The starting design is a 69-residue minibinder whose two helices lie against an AraC family ligand binding domain-containing protein from an unclassified Paenibacillus.

Target: MKQLFEPVVFEEHQTLVWDYIIYTDDYYKGYYHWHQCCEIMFLHGGQGNVVVNQQMYDIRRGMLFFFQPYQLHRIYSEVSPACPFERSIFYIDPYVAENLLEGFSKRKATIILKLSQN

Starting binder: NYFGLSEAEAQEVIAELQQFRANIQDLMKEVEEAGENGSGKVKKMAKKDLKALKALEKVVLLLIAAYRQ

Here is the predicted structure of the unmutated complex.
Amino acid sequence: MKQLFEPVVFEEHQTLVWDYIIYTDDYYKGYYHWHQCCEIMFLHGGQGNVVVNQQMYDIRRGMLFFFQPYQLHRIYSEVSPACPFERSIFYIDPYVAENLLEGFSKRKATIILKLSQN
Amino acid sequence: NYFGLSEAEAQEVIAELQQFRANIQDLMKEVEEAGENGSGKVKKMAKKDLKALKALEKVVLLLIAAYRQ
């Protein structure tokens, strides 16, 4: 299994990189990757799974996924015009992410991922 | 509720999301102040960061509403 480091480019003085409501309805190829920043993904719609911490979570609308800096993950979606993959993604600088996520431990971020297992 | 949680579990998640929202609001204040005190490029990046933080807050509010049902 190939693991790919994909750094996210932040401009000088930028602390967040984001795309709100990314819509895909024809093809989505997921692969295992990791990056230097925190990623928050909110699922607006779609079918498929997320693999993180060697566990697979079926995805459904309303789930929130939190990926720690350097945390290996893979998102797979079975896309079609009838079942599009819609998500919002926020990449957050690790230093800023520590303050933003105060009160969310690594275990609390895992709790959000556990809720997506329902 | 929607995620199949007990009421106690849902309320715990709501409390965590409220703390997350508060942290987002605190960061928005810091970003706004940095922009006011900074150069033109710093101001432009502050505006982009504020827009992203507002979008993230909207997502958190949607989640809180979902867990309250």

The binder's first helix sets Phe20, Asn23 and Ile24 against the target's Leu100. Its second runs from the target's Glu11 to Thr15 loop across strands bearing Leu16, Trp18, Ile40, Phe42 and Phe90. All structures and binding outcomes here are computed, not measured. Each mutant is built on and compared with the baseline, the best design so far.

## Position 3

Would F3L be a gain or a loss for binding? Neither, by prediction. The binder's Phe3, in the opening loop, rests on the target's Gly62, whereas leucine meets Ile112 and Leu113. One modest contact seems to replace another, and Phe3 stays.

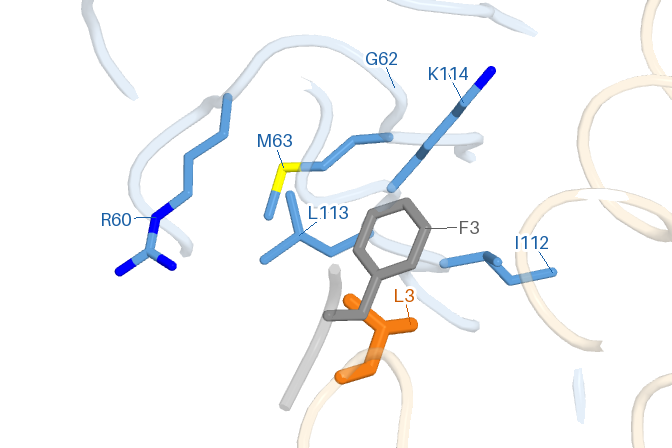
F3L near the target's Gly62, Ile112 and Leu113, with the old side chain gray, the new one orange and target residues blue. Throughout, dashed lines are the polar contacts of just the one model drawn; only those that persist from model to model count as bonds in the text.

## Position 23

Can you tell me whether N23Q improves or worsens binding? It is predicted to worsen it greatly. The binder's Asn23 hydrogen-bonds to the target's backbone at Leu100 and Glu102. Glutamine offers the same amide, yet the mutant has no reliable placement. One extra carbon probably carries that amide past its partners.

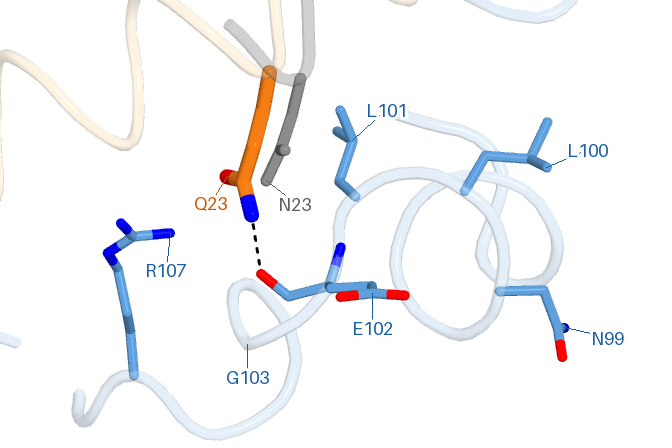
N23Q beside the target's Asn99, Leu100 and Glu102.

## Positions 24 and 53

How would I24F/L53I change the interaction? It would weaken it sharply in the model, leaving the binding mode uncertain. In the baseline, Ile24 touches the target's Leu100, and Leu53, on the second helix, touches its Leu16. Both replacements are hydrophobic, so shape may be the trouble, though we cannot tell at which position.

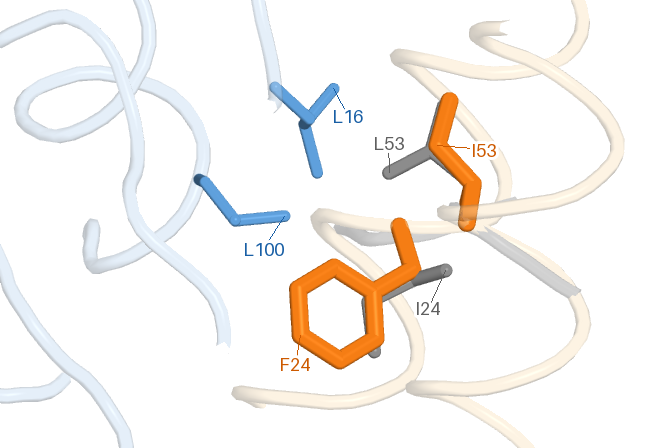
I24F/L53I laid onto the baseline's pose, with the target's Leu16 and Leu100.

## Position 53

Is L53K a gain or a loss? A large predicted loss, with no dependable pose. Lysine puts a charge where the binder's leucine covers the target's Leu16, and taking a charge out of water is costly. This spot seems to need a nonpolar partner.

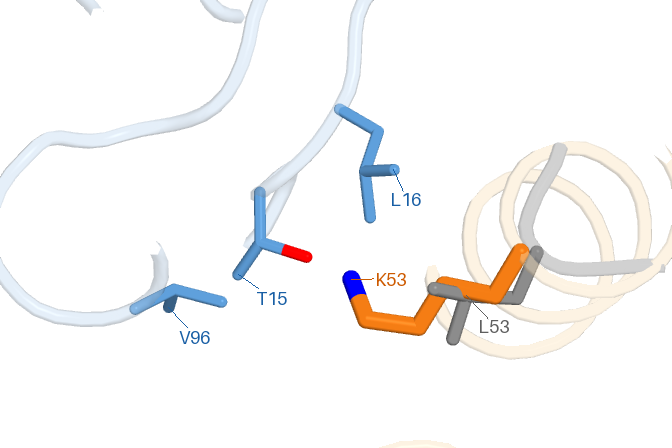
L53K laid onto the baseline's pose, near the target's Thr15, Leu16 and Val96.

## Positions 13 and 67

Does V13T/Y67H improve or worsen binding? It improves predicted binding. The binder's Val13, on the first helix, has no lasting target contact, while threonine, similar in size, adds a hydroxyl and hydrogen-bonds to the target's Arg107. Near the binder's end, Tyr67 grazes the target's Leu115 and histidine grazes Ile112. The binder's Phe20 also gains the target's Phe66.

The hydrogen bond is a plausible cause, but neither edit is tested alone. Both enter the baseline.

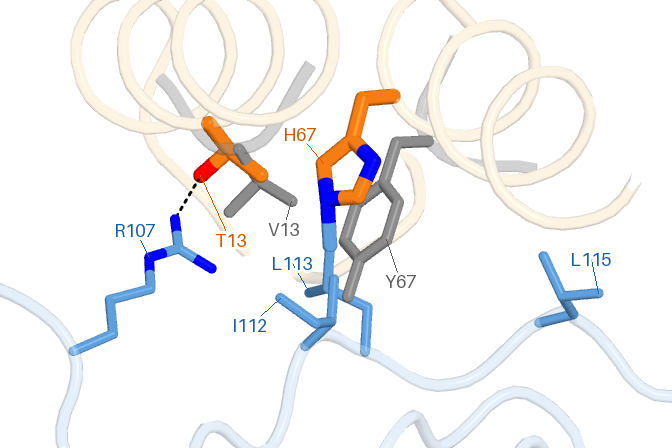
V13T/Y67H with the target's Arg107, Ile112 and Leu115.

## Positions 23 and 45

What would N23S/M45D do to the interaction? It is expected to weaken it severely, and no convincing complex emerges. Serine may be too short for the target backbone that Asn23 bonds to, now including Asn99. The binder's Met45 lies on the target's Glu11, His13 and Gln14, where aspartate would bring less surface and a repelling charge. Either edit could be responsible.

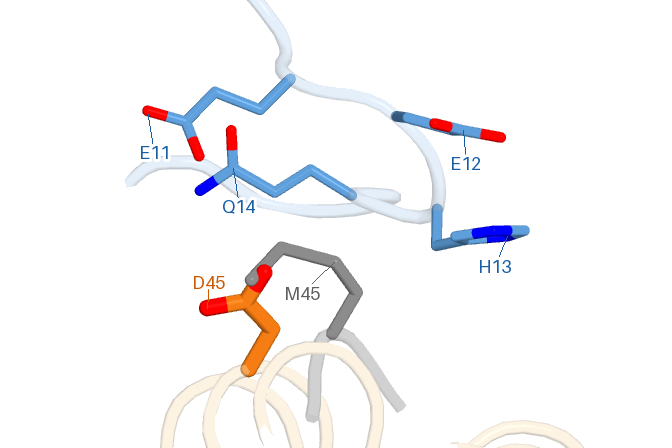
M45D beside the target's Glu11, Glu12, His13 and Gln14.

## Positions 45 and 56

Would M45Y/L56W be a gain or a loss? A heavy loss, as computed. The binder's flexible Met45 follows the target's loop around His13, and its Leu56 fits against the target's Ile40 and Phe90. Rigid rings may crowd either site, but the mutant's position is too uncertain to show which.

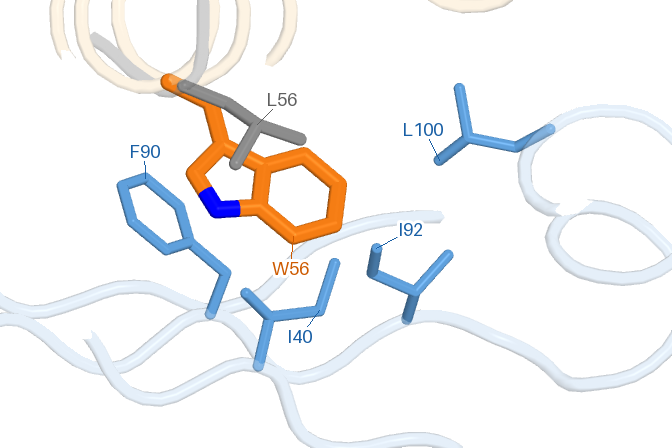
L56W laid onto the baseline's pose, with the target's Ile40, Phe90, Ile92 and Leu100.

## Position 20

Can you tell whether F20D improves or worsens binding? It worsens the prediction drastically, leaving no trustworthy pose. The binder's Phe20 sits among the target's Phe66, Leu100, Leu101 and Phe104. These oily side chains offer a carboxylate nothing to replace its water, which likely explains the result.

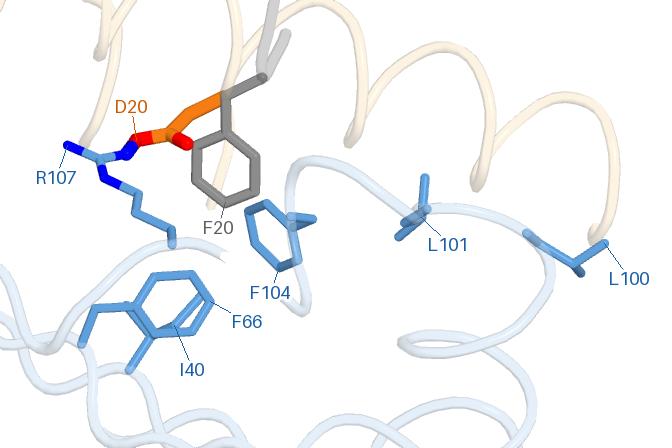
F20D among the target's Phe66, Leu100, Leu101 and Phe104.

## Position 63

How would L63A change the interaction? It would strengthen it greatly, according to the model. Late in the binder's second helix, alanine touches the same target residues as leucine, Phe42 and Leu64. Elsewhere, the binder's Tyr2 now lies against the target's Arg60 and hydrogen-bonds to it and to Arg61's backbone, while a salt bridge from binder Glu16 to target Arg107 disappears.

Perhaps the smaller side chain lets this end of the binder settle closer. Ala63 joins the baseline.

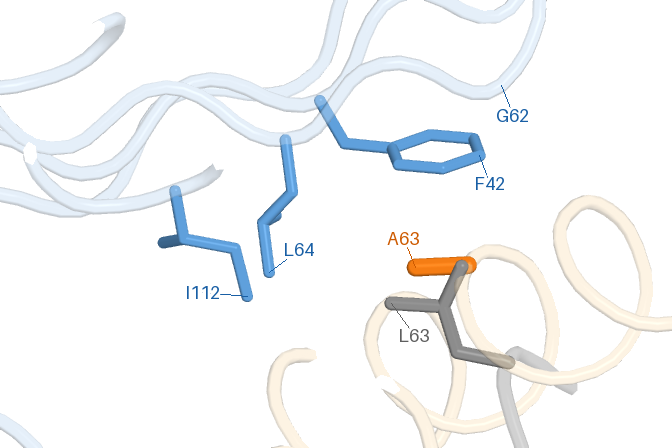
L63A with the target's Phe42, Gly62 and Leu64.

## Positions 2 and 49

Is Y2Q/D49Y a gain or a loss? A predicted loss. Of the binder's Tyr2 contacts, glutamine keeps only a hydrogen bond from its own backbone to the target's Arg60. The binder's Asp49 bonds to the target's backbone at Thr15 and Leu16. Tyrosine gives up those bonds, though it still bonds to Thr15's side chain and touches Leu16.

The binder also loses contacts with the target's Glu11, Glu12 and His13, and gains some with Tyr20. The ring may be pushing that loop away, but the two edits are not separated.

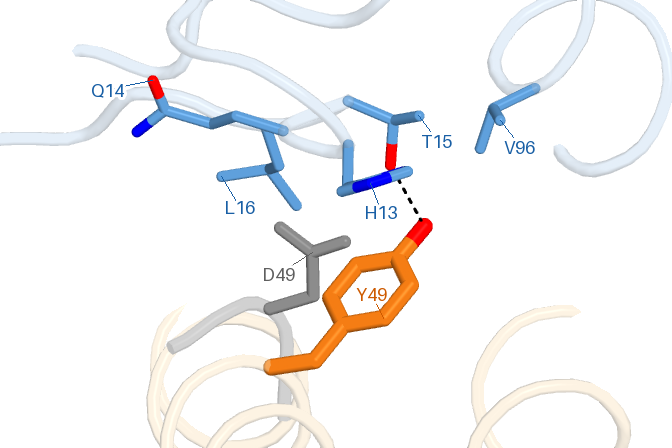
D49Y beside the target's His13, Gln14, Thr15 and Leu16.

## Positions 27, 56 and 63

Does L27A/L56F/A63S improve or worsen binding? It worsens it in the model. The binder's Leu27 covers the target's Val96 and Leu100, whereas alanine only brushes Leu100. Phe56 keeps the target's Ile40 and Phe90 and adds Ile92. Ser63 keeps Phe42 but trades Leu64 for a bond to the target's Gly62 backbone. Lost hydrophobic cover may outweigh these additions, though no single edit can be blamed.

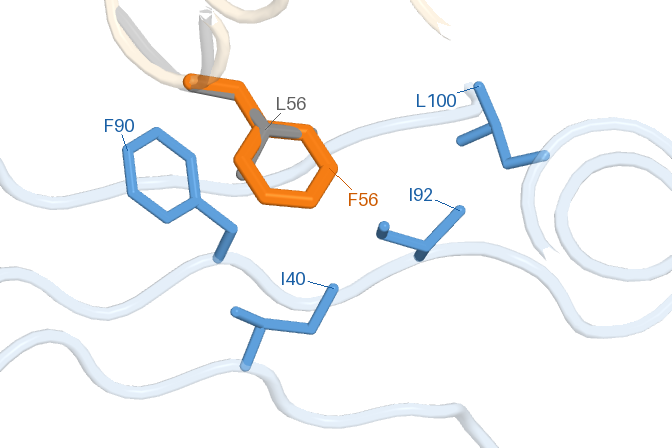
L56F with the target's Ile40, Phe90, Ile92 and Leu100.

## Position 20 again

How would F20V change the interaction? It likely wouldn't, as the prediction is about level. Valine keeps the target's Leu101 and Phe104 but lets go of Ile40, Phe66 and Leu100, and the binder's Asn23 loses its bond to the target's Glu102. The contacts do not explain why this costs so little. Set beside F20D, it suggests that nonpolar character matters more here than size. Phe20 stays.

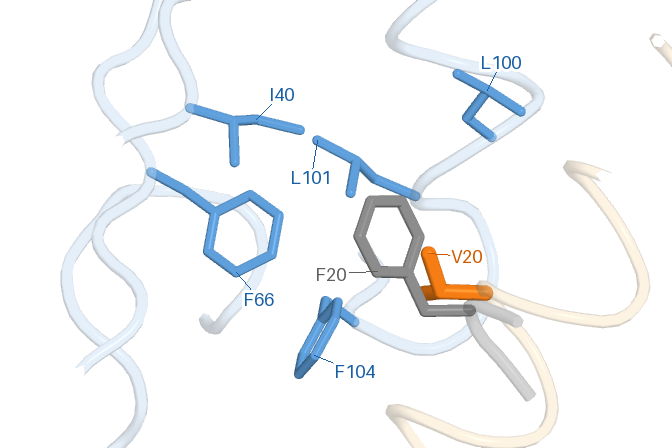
F20V among the target's Ile40, Phe66, Leu100, Leu101 and Phe104.

## Positions 16, 49 and 52

Would E16R/D49N/A52G be a gain or a loss? A computed gain. Like Glu16 before it, the binder's Arg16 touches the target's Phe104, though it brings a like charge near Arg107. Asn49 bonds to the target's backbone at His13 and Thr15, where aspartate used Thr15 and Leu16, and adds contact with Gln14. Gly52 only skims the target's Leu16 and Trp18, which alanine rested on, while the binder's Lys48 and Lys51 pick up Trp18.

An amide can both donate and accept hydrogen bonds, which may suit this loop, but the credit belongs to the set. All three edits enter the baseline.

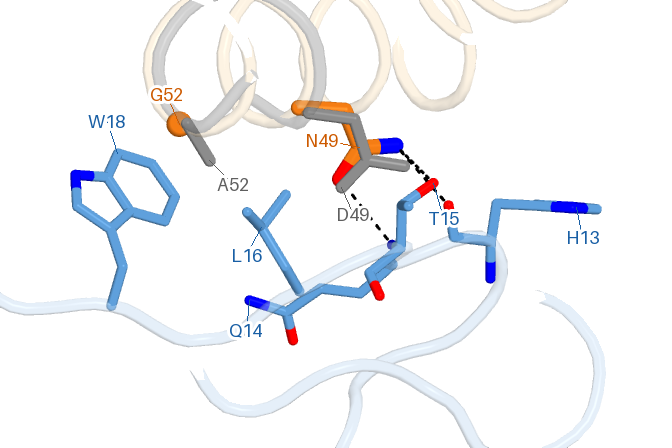
D49N and A52G with the target's His13, Gln14, Thr15, Leu16 and Trp18.

## Positions 2 and 48

Can you tell me whether Y2Q/K48R improves or worsens binding? Neither; the prediction looks neutral. The binder's Gln2 again keeps just its backbone bond to the target's Arg60, which the binder's Phe3 now touches. Position 48 exchanges lysine's contact with the target's Trp18 for arginine's salt bridge with Glu11. These changes may offset each other, and they hint that D49Y was the costlier partner earlier. The baseline stands.

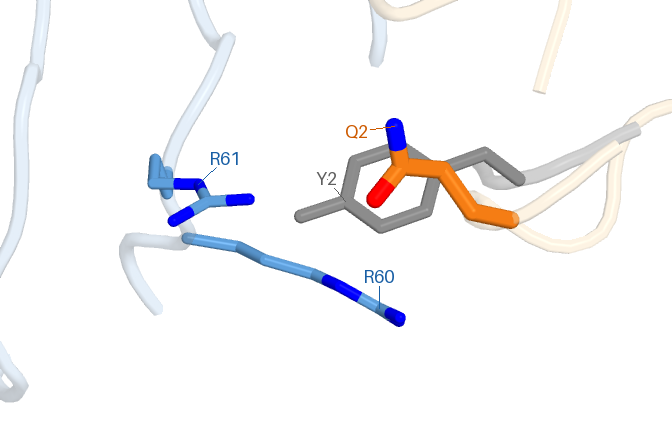
Y2Q beside the target's Arg60 and Arg61.

## Positions 51 and 67

What would K51F/H67Q do to the interaction? Probably little, going by the model. The binder's Lys51 already lies on the target's Trp18, and phenylalanine does likewise, so lysine's carbon chain may be enough. Neither histidine nor glutamine at position 67 holds a consistent target contact. Neither edit is kept.

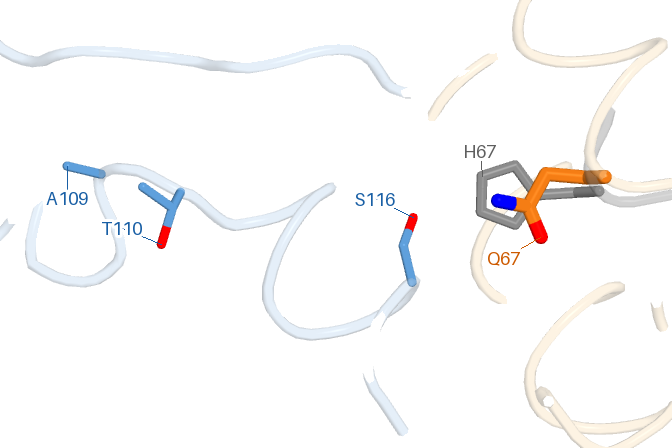
H67Q near the target's Ala109, Thr110 and Ser116.

## Positions 56 and 67

Is L56W/H67F a gain or a loss? A loss, as modelled. Trp56 keeps leucine's target partners, Ile40 and Phe90, and adds Ile92 and Leu100. Phe67 just brushes the target's Ile112, where histidine had no stable partner. Meanwhile the binder's first helix loses contacts: Phe20 with the target's Phe66, Ile24 with Leu100, and Leu27 with Val96. Tryptophan may wedge that helix away, although it is never tested alone.

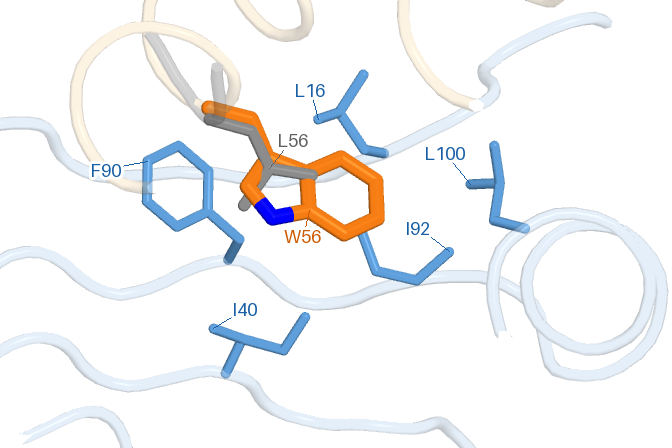
L56W with the target's Ile40, Phe90, Ile92 and Leu100.

## What this target wants

The best design carries V13T/E16R/D49N/A52G/L63A/Y67H. It is predicted to bind far better than the start, with a confidently modelled interface.

Final binder: NYFGLSEAEAQETIARLQQFRANIQDLMKEVEEAGENGSGKVKKMAKKNLKGLKALEKVVLLAIAAHRQ

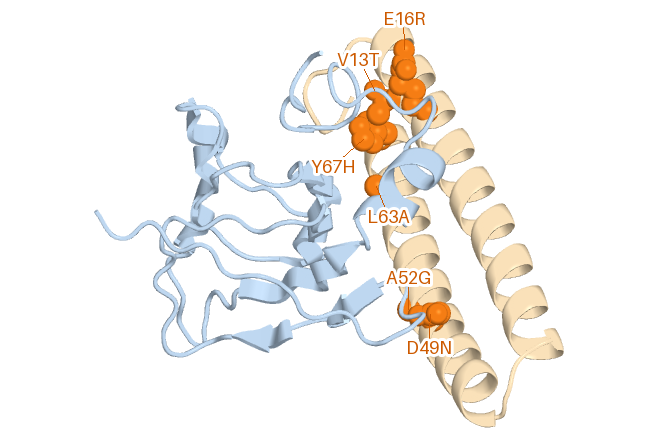
The final complex, with the target pale blue, the binder pale orange and side chains that differ from the start as orange spheres.

The predictions favor a hydrophobic core. Binder positions 20, 24 and 27 cover the target's patch around Leu100, while Leu53, Leu56 and Val59 meet its strands. Position 20 accepts phenylalanine or valine. At 63, alanine is strongly favored over leucine against the target's Phe42 and Leu64.

Around that core, they favor polar side chains of the right reach: Asn23 for the target's backbone at Leu100 and Glu102, and asparagine or aspartate at 49 for the backbone around Thr15. Met45 is best retained against the same loop, while positions 3, 51 and 67 appear more forgiving.

They argue against aspartate at 20, lysine at 53 and a different length at 23. Aromatic rings at 56 also look unfavorable, though that evidence comes only from combined edits.